# Nanobody mutations against a Lokiarchaeota AsnC/Lrp protein

The target is the transcription regulator AsnC/Lrp ligand binding domain-containing protein from Candidatus Lokiarchaeota archaeon.

Target sequence: MTVKALIFCKIFHSSTKRVVEQFNQISEIRKVFSLTGDYDILCEVQVENTEMLYKVFSEKIDPIEGIAKTNTHVIMKSWEK

Starting nanobody, numbered sequentially along the chain: QLQLVESGGGLVQAGGSLRLSCTASGFATKEGWFRQGPGKEREFVASITLFDGSTYYADSVKGRFTISRDNAKNTLYLQMNSLKSEDTAVYYCATLAIIPLSEYSFISEYYWGKGTRVTVSS

Co-folded model of the target and the binder:
Amino acid sequence: MTVKALIFCKIFHSSTKRVVEQFNQISEIRKVFSLTGDYDILCEVQVENTEMLYKVFSEKIDPIEGIAKTNTHVIMKSWEK
Amino acid sequence: QLQLVESGGGLVQAGGSLRLSCTASGFATKEGWFRQGPGKEREFVASITLFDGSTYYADSVKGRFTISRDNAKNTLYLQMNSLKSEDTAVYYCATLAIIPLSEYSFISEYYWGKGTRVTVSS
């Protein structure tokens, strides 16, 4: 049983390439999207539980320089074909 | 909830040193210093990650500035040596905090101090 989450990231000026390169080194981050609108990057993360979500976020994502703000939502249900 | 208050700014001659301090909150994942020069955007200077103590520096200050933290006093420091005129700026203490919004969502956002002015004269 796993937990999936979406992390919306606002990136400081000129930092996107470096931040994405660091995201690509984090195994719990499964997908990285560049967005239009109020946020710059969206990450899809998969972890074993919500406790691990906080651990990955605080230890691997927040330390990355260049991220100005994030907004994280756990995926409660998904519909796929 | 705690207000970030910087101190230690002032006027100093080029080549001199200053030590900035900031009373930080006890609840953060990362703390750091940013600065804003006249007519410029706020820029990163240095940071320290609280879980392992690792530090990062902007290239422009590497080797001259040292960030450190006194965990007993909840105080963040920036030792600035070999100061140059381009270091003239308002320096801001910053803390990156995780704020729960619900059982299943949270944000991470910087909290900023009021700033302390550093002026380096030639």
């Amino acid at each position: 049983m796993t937990v999936k989450a979406l992390i919306f990231c606002k990136i400081f000026h000129s930092s996107t390439k470096r931040v994405v390169e660091q995201f690509n080194q984090i195994s719990e981050i499964r997908k990285v999207f560049s967005l239009t609108g109020d946020y710059d990057i969206l990450c899809e993360v998969q972890v074993e539980n919500t406790e691990m979500l906080y651990k990955v976020f605080s230890e691997k994502i927040d330390p990355i320089e260049g991220i100005a703000k994030t907004n994280t939502h756990v995926i409660m249900k998904s519909w796929e074909k | 909830q705690l207000q970030l208050v910087e101190s230690g700014g002032g006027l100093v001659q080029a080549g001199g040193s200053l030590r900035l301090s900031c009373t930080a909150s006890g609840f953060a994942t990362k703390e750091g210093w940013f600065r804003q020069g006249p007519g410029k955007e706020r820029e990163f200077v240095a940071s320290i990650t609280l879980f392992d103590g690792s530090t990062y520096y902007a290239d422009s200050v590497k080797g001259r500035f040292t960030i450190s933290r006194d965990n007993a006093k909840n105080t963040l420091y920036l030792q600035m040596n070999s100061l140059k005129s381009e270091d003239t700026a308002v320096y801001y203490c910053a803390t990156l905090a995780i704020i729960p919004l619900s059982e299943y969502s949270f944000i991470s956002e910087y909290y900023w101090g009021k700033g302390t002015r550093v002026t380096v004269s030639s």

All structures and outcomes here are computed predictions, untested by experiment.

## The binder segment along the target's strand

Round 1 makes S108W. The binder's Ser108 pairs its backbone with target Thr70, touches target Phe57 and hydrogen-bonds to target Asp62. The mutation is predicted to impair binding severely, so the starting design remains the incumbent, the best so far. No reliable pose emerges, perhaps because the rigid indole cannot fit between the target's strand and helix.

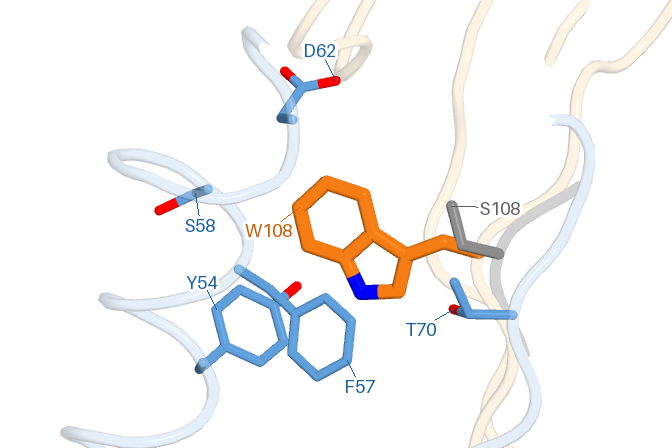
S108W, with the old side chain gray, the new one orange and target residues, including Phe57, Asp62 and Thr70, blue. Here and below, any dashes link polar atoms that lie close in one sampled model; a bond that most other predictions lack is treated as absent in the text.

Round 2 combines Y104R, S105I and F106Q. The binder's Tyr104 and Phe106 pair backbones with target Val74 and Thr72, while its Ser105 touches target His73. Phe106 also rests against target Tyr54 and Phe57. The modelled interface deteriorates sharply, leaving the nanobody's placement uncertain. Replacing aromatic rings with polar groups plausibly costs hydrophobic packing.

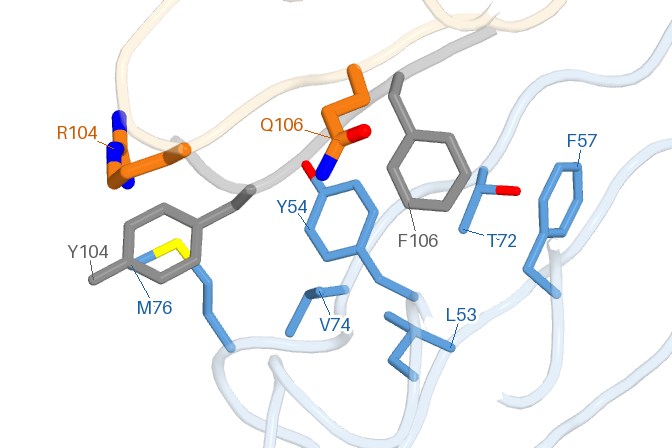
Y104R and F106Q overlaid on the earlier pose, near target Tyr54, Phe57 and Val74.

Round 3 tries T49I, where the binder's threonine touches target Pro63. Predicted binding is about unchanged, and the incumbent stays. Isoleucine meets the same proline, suggesting that either branched side chain serves.

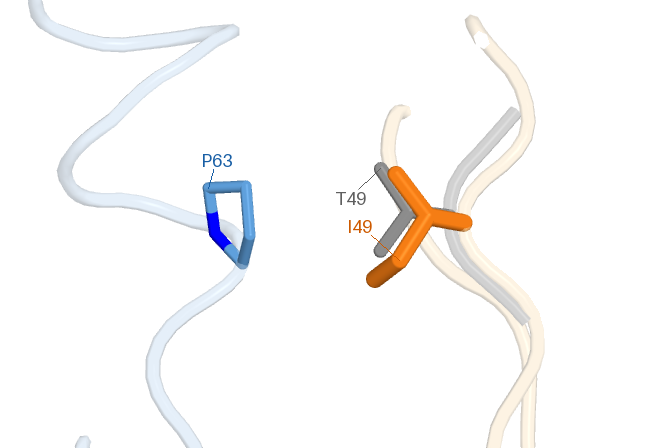
T49I beside target Pro63.

Round 4 pairs L96R with S108P, replacing two binder residues that contact target Asp62. Together they are predicted to impair binding greatly, and no dependable pose results. Proline lacks a backbone amide hydrogen, so it probably disrupts pairing with target Thr70.

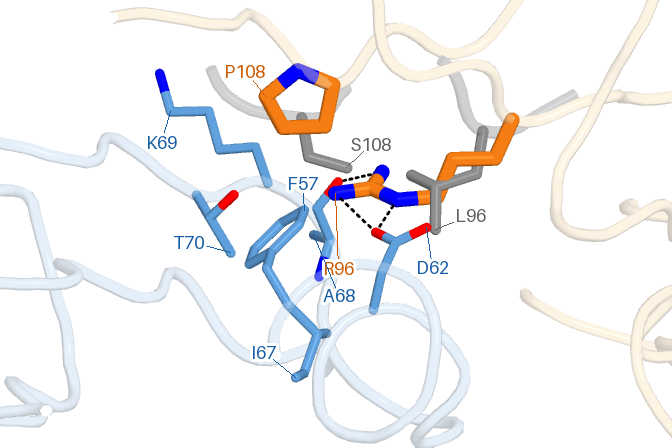
S108P and L96R near target Asp62 and Thr70.

In round 5, E109W replaces a binder glutamate lying against target Lys69. The modelled interface deteriorates. Tryptophan still touches the lysine, but a negative charge may suit that neighbour better, even without a salt bridge.

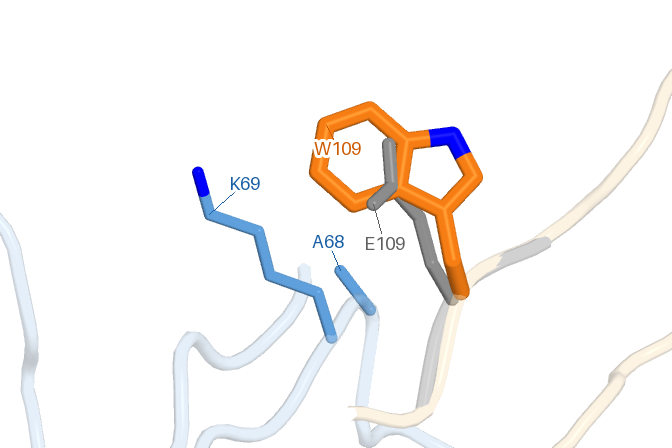
E109W beside target Ala68 and Lys69.

## The strand and its neighbouring loops and helix

Round 6 brings S105D, S108K and Y110H. The binder's serines contact target His73 and Asp62, respectively, and its Tyr110 leans on target Phe12 and Ala68. The trio is predicted to impair binding heavily. With no trustworthy pose, the contacts cannot say which mutation is responsible.

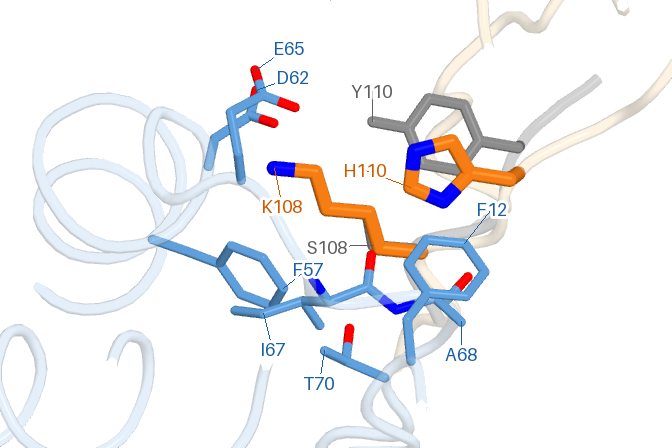
S108K and Y110H near target Phe12, Asp62 and Ala68.

Round 7 tests S47Y, L96T and Y110T. The binder's Ser47 hydrogen-bonds to target Glu65, its Leu96 meets target Asp62, and its Tyr110 covers target Phe12. The modelled interface deteriorates. Tyr47 and Thr110 bond to the target backbone at Pro63 and Ala68, but Thr96 only grazes Asp62. These bonds may not repay the lost packing and the broken salt bridge from binder Lys30 to target Glu65.

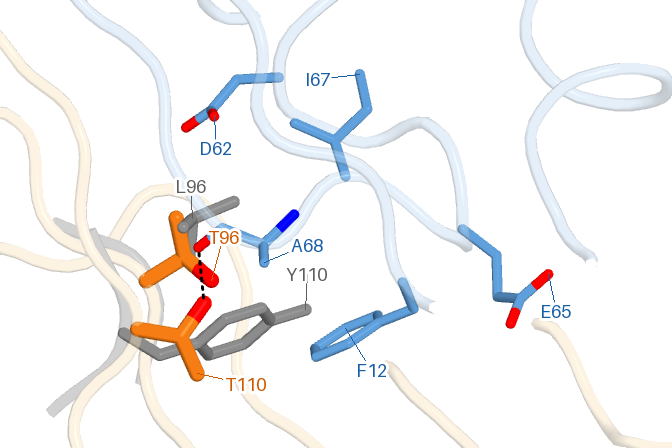
Y110T and L96T near target Phe12, Asp62 and Ala68.

Round 8 makes E31Q and F51R. Binder Glu31 has no consistent partner, while binder Phe51 touches target Glu59. The modelled interface holds about level, and neither mutation is kept. Arg51 forms a salt bridge with Glu59, whose benefit may be offset by the cost of stripping water from both charges.

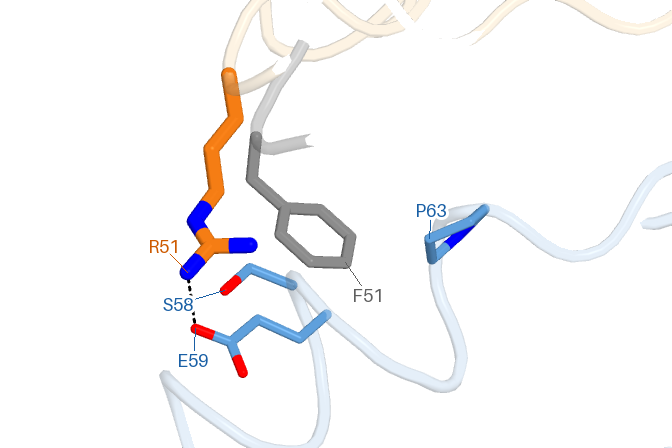
F51R near target Ser58, Glu59 and Pro63.

Round 9 applies F106M, I107L and S108G to a binder stretch whose side chains contact target Tyr54, Phe57, Asp62 and Asn71. This is predicted to impair binding. Backbone pairing survives and Leu107 still meets Asn71, but Met106 loses Tyr54, and Gly108 reaches neither Phe57 nor Asp62. The pairing apparently benefits from side-chain support against the target's helix.

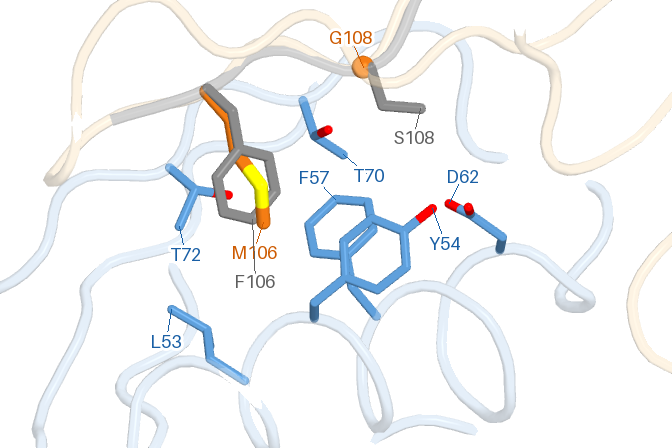
F106M and S108G near target Tyr54, Phe57 and Asp62.

Round 10 joins K30R to S108W. Binder Lys30 bridges to target Glu65 and bonds to the target backbone from Asp62 to Ile64, while binder Ser108 pairs with target Thr70. The modelled interface deteriorates drastically, with no credible pose. Tryptophan alone did likewise, so little can be learned about the arginine.

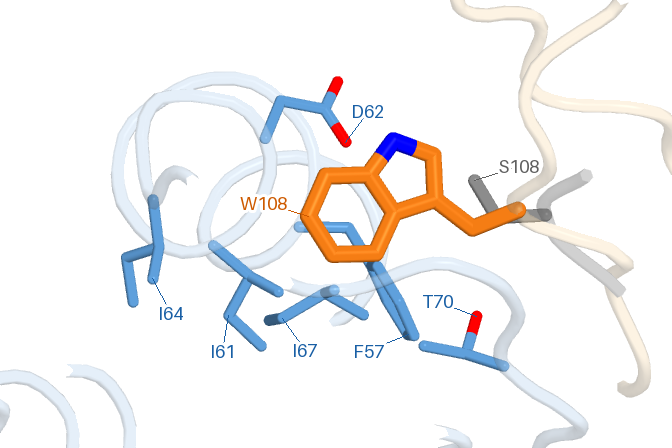
S108W among target Phe57, Ile61, Asp62 and Ile67.

Round 11 combines Y56D, S105T and S108K, at binder residues contacting target Glu65, His73 and Asp62, respectively. Predicted binding stays much the same, and the incumbent is retained. Thr105 still touches His73, while Lys108 keeps its backbone pairing and forms a salt bridge with Asp62. Asp56 puts a like charge near Glu65, so gains and losses may cancel. Lysine can evidently fit at 108, depending on the accompanying mutations.

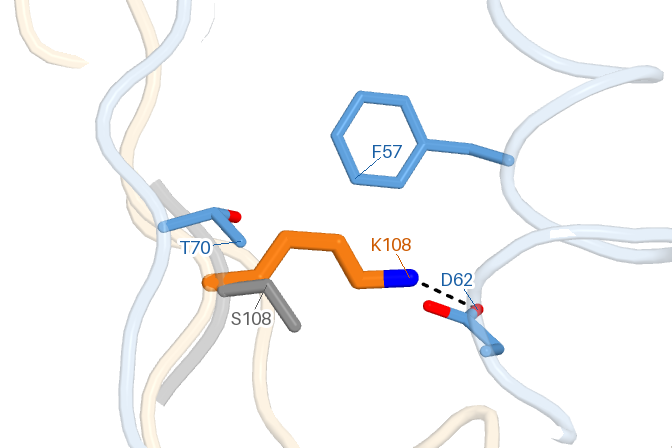
S108K with target Phe57, Asp62 and Thr70.

Round 12 tries T49E and S108G, where the binder's threonine touches target Pro63 and its serine bonds to target Asp62. The pair is predicted to impair binding severely, and no pose is convincing. Glycine allowed a pose in round 9, so the added negative charge near an acidic target patch may contribute.

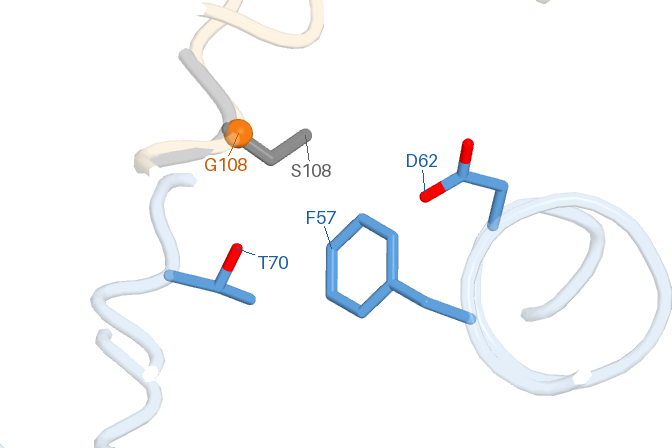
S108G with target Phe57, Asp62 and Thr70.

In round 13, F106Y adds a hydroxyl to the binder ring lying against target Tyr54, Phe57 and Thr72. The modelled interface deteriorates. The Tyr54 contact disappears, although binder Ser105 and Ser108 gain hydrogen bonds. This largely nonpolar site seems to prefer an unsubstituted ring.

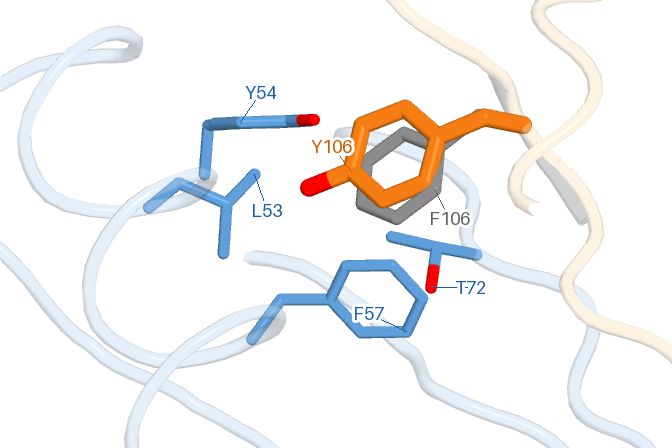
F106Y among target Leu53, Tyr54, Phe57 and Thr72.

Round 14 makes S47I and S108P, replacing binder serines that hydrogen-bond to target Glu65 and Asp62. They are predicted to impair binding greatly, and the nanobody cannot be placed reliably. Both hydroxyls are gone, and proline again probably interferes with strand pairing.

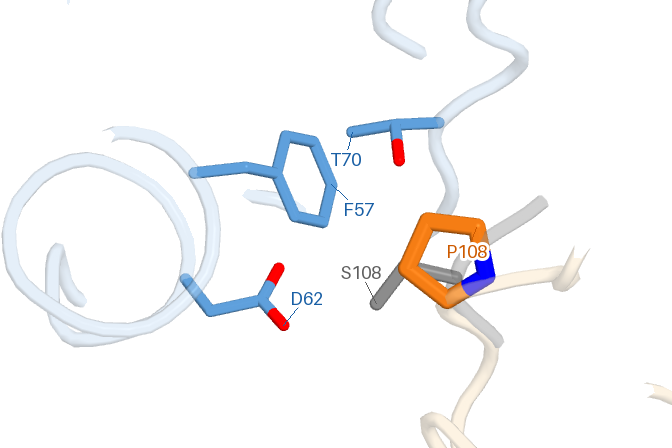
S108P overlaid on the earlier pose, with target Phe57, Asp62 and Thr70.

## Around target Asn71, His73 and Asp62

Round 15 tests S105H, where the binder's serine rests against target His73. The mutation is predicted to improve binding, and this design becomes the incumbent. His105 keeps that contact and hydrogen-bonds to target Asn71 and His73, probably because the imidazole carries polar atoms farther than serine can.

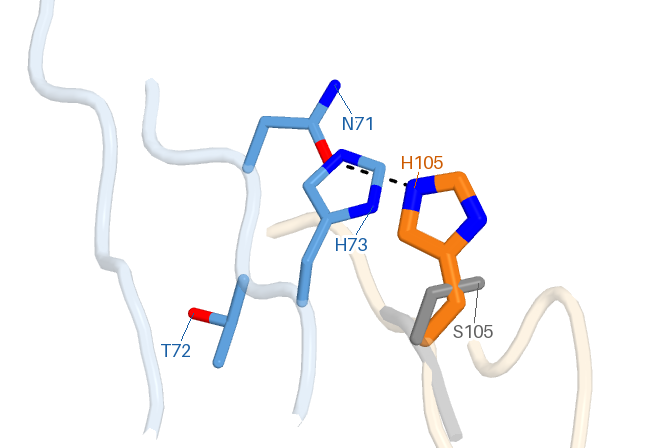
S105H beside target Asn71, Thr72 and His73.

Round 16 adds T29Y and L96R. Binder Thr29 hydrogen-bonds to target Asp62, which binder Leu96 also touches. The modelled interface improves, and both mutations carry forward. Tyr29 bonds to the side chain and backbone of Asp62. Arg96 forms a salt bridge with it and bonds to the target backbone at Ile67 and Ala68. Binder Tyr110 gains a bond to target Glu65, while binder Lys30 loses some backbone bonds. Polar partners likely suit the aspartate, though neither mutation is tested alone.

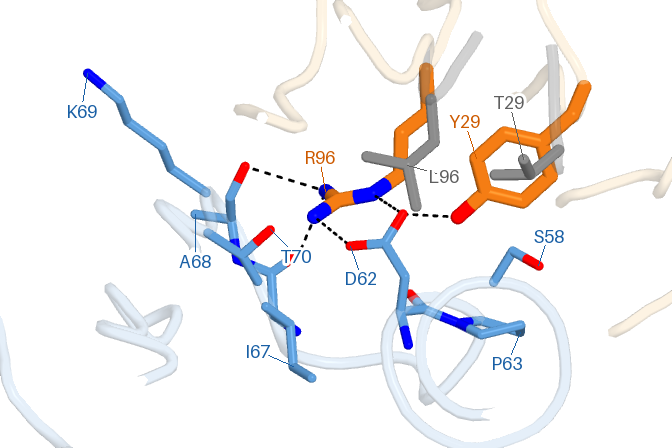
L96R and T29Y near target Asp62, Ile67 and Ala68.

Round 17 introduces I98Y, Y104I and H105T. Binder Ile98 lies against target Tyr54, Phe57 and Ser58, binder Tyr104 against target Thr50 and Val74, and binder His105 bonds to target Asn71. The modelled interface deteriorates sharply, so the incumbent stands. Tyr98 retains only Tyr54, Ile104 loses Thr50, and Thr105 lacks the Asn71 bond. These losses probably add up.

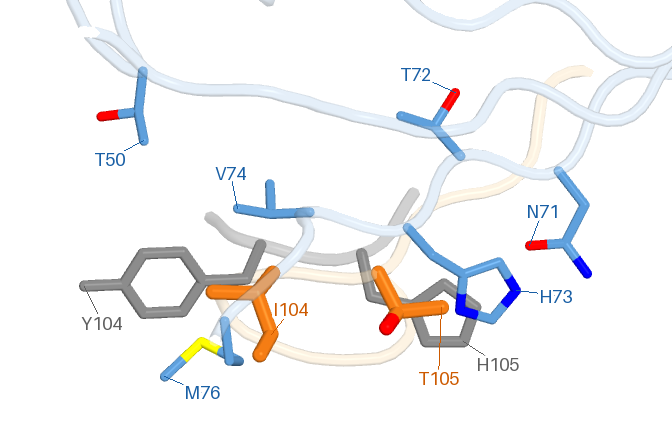
Y104I and H105T near target Thr50, Asn71, His73 and Val74.

Round 18 combines S47T, S108D and Y110N. The binder's Ser47 and Tyr110 bond to target Glu65, and its Ser108 to target Asp62. The set is predicted to impair binding severely and yields no reliable pose. Asp108 may repel Asp62, while Asn110 has no ring to lay against target Phe12.

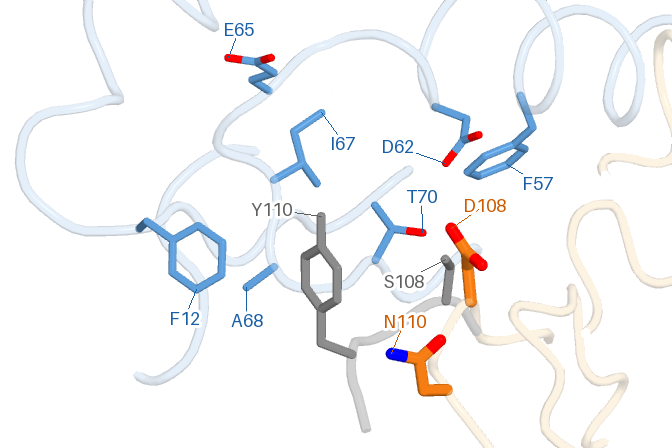
S108D and Y110N near target Phe12, Asp62 and Glu65.

Round 19 makes A28S, T49I and I107R. In the incumbent, Ala28 and Thr49 have no persistent partners, and Ile107 touches target Asn71. The mutations are predicted to improve binding, and all are kept. Arg107 still meets Asn71, Ile49 brushes target Pro63, and Ser28 makes no lasting contact. Binder Tyr29 gains packing with Pro63, and binder Ser108 gains bonds to target Thr70. The interface may settle more closely, but the mutated residues' own contacts do not explain the gain.

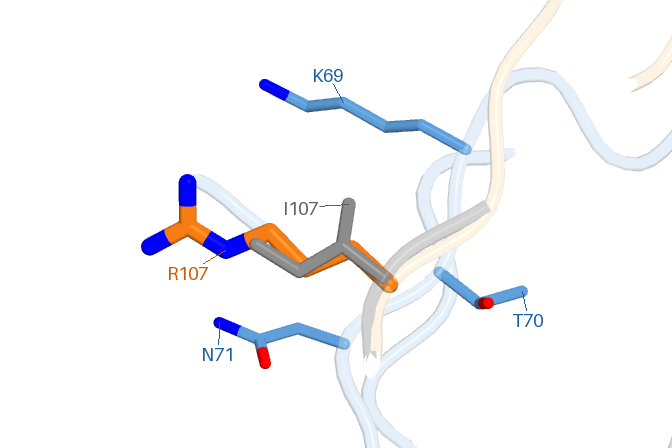
I107R beside target Lys69, Thr70 and Asn71.

## The whole interface

The best design comes from round 19 and carries A28S, T29Y, T49I, L96R, S105H and I107R. Its interface is modelled with confidence, and its predicted binding is far better than that of the start.

Final sequence: QLQLVESGGGLVQAGGSLRLSCTASGFSYKEGWFRQGPGKEREFVASIILFDGSTYYADSVKGRFTISRDNAKNTLYLQMNSLKSEDTAVYYCATRAIIPLSEYHFRSEYYWGKGTRVTVSS

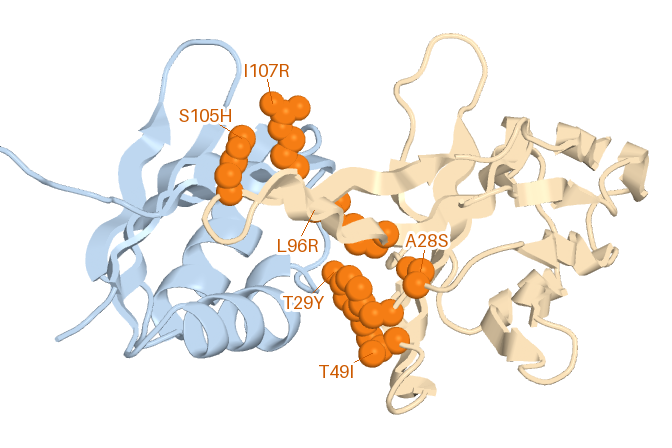
The final complex, with the target pale blue, the binder pale orange and side chains that differ from the start as orange spheres.

The predictions favor a binder whose residues 104, 106 and 108 pair backbones with target Val74, Thr72 and Thr70. Around that pairing, they favor Phe106 against the target's Leu53, Tyr54 and Phe57, histidine at 105 reaching target Asn71, and glutamate at 109 beside target Lys69. Serine is the safest choice at 108, though lysine is tolerated in one combination. The binder's Ile98 and Tyr104 add packing on the target's helix, and its Phe34, Tyr110 and Trp112 gather around target Phe12.

At the target's acidic Asp62 and Glu65, the predictions favor positive charges and hydrogen-bond donors, supplied here by the binder's Arg96, Lys30, Tyr29 and Ser47. They disfavor tryptophan at binder positions 108 and 109, and tyrosine at 106. On the weaker evidence of combined mutations, they also argue against proline, glycine or aspartate at 108, and against giving up the aromatic rings at 104, 106 and 110.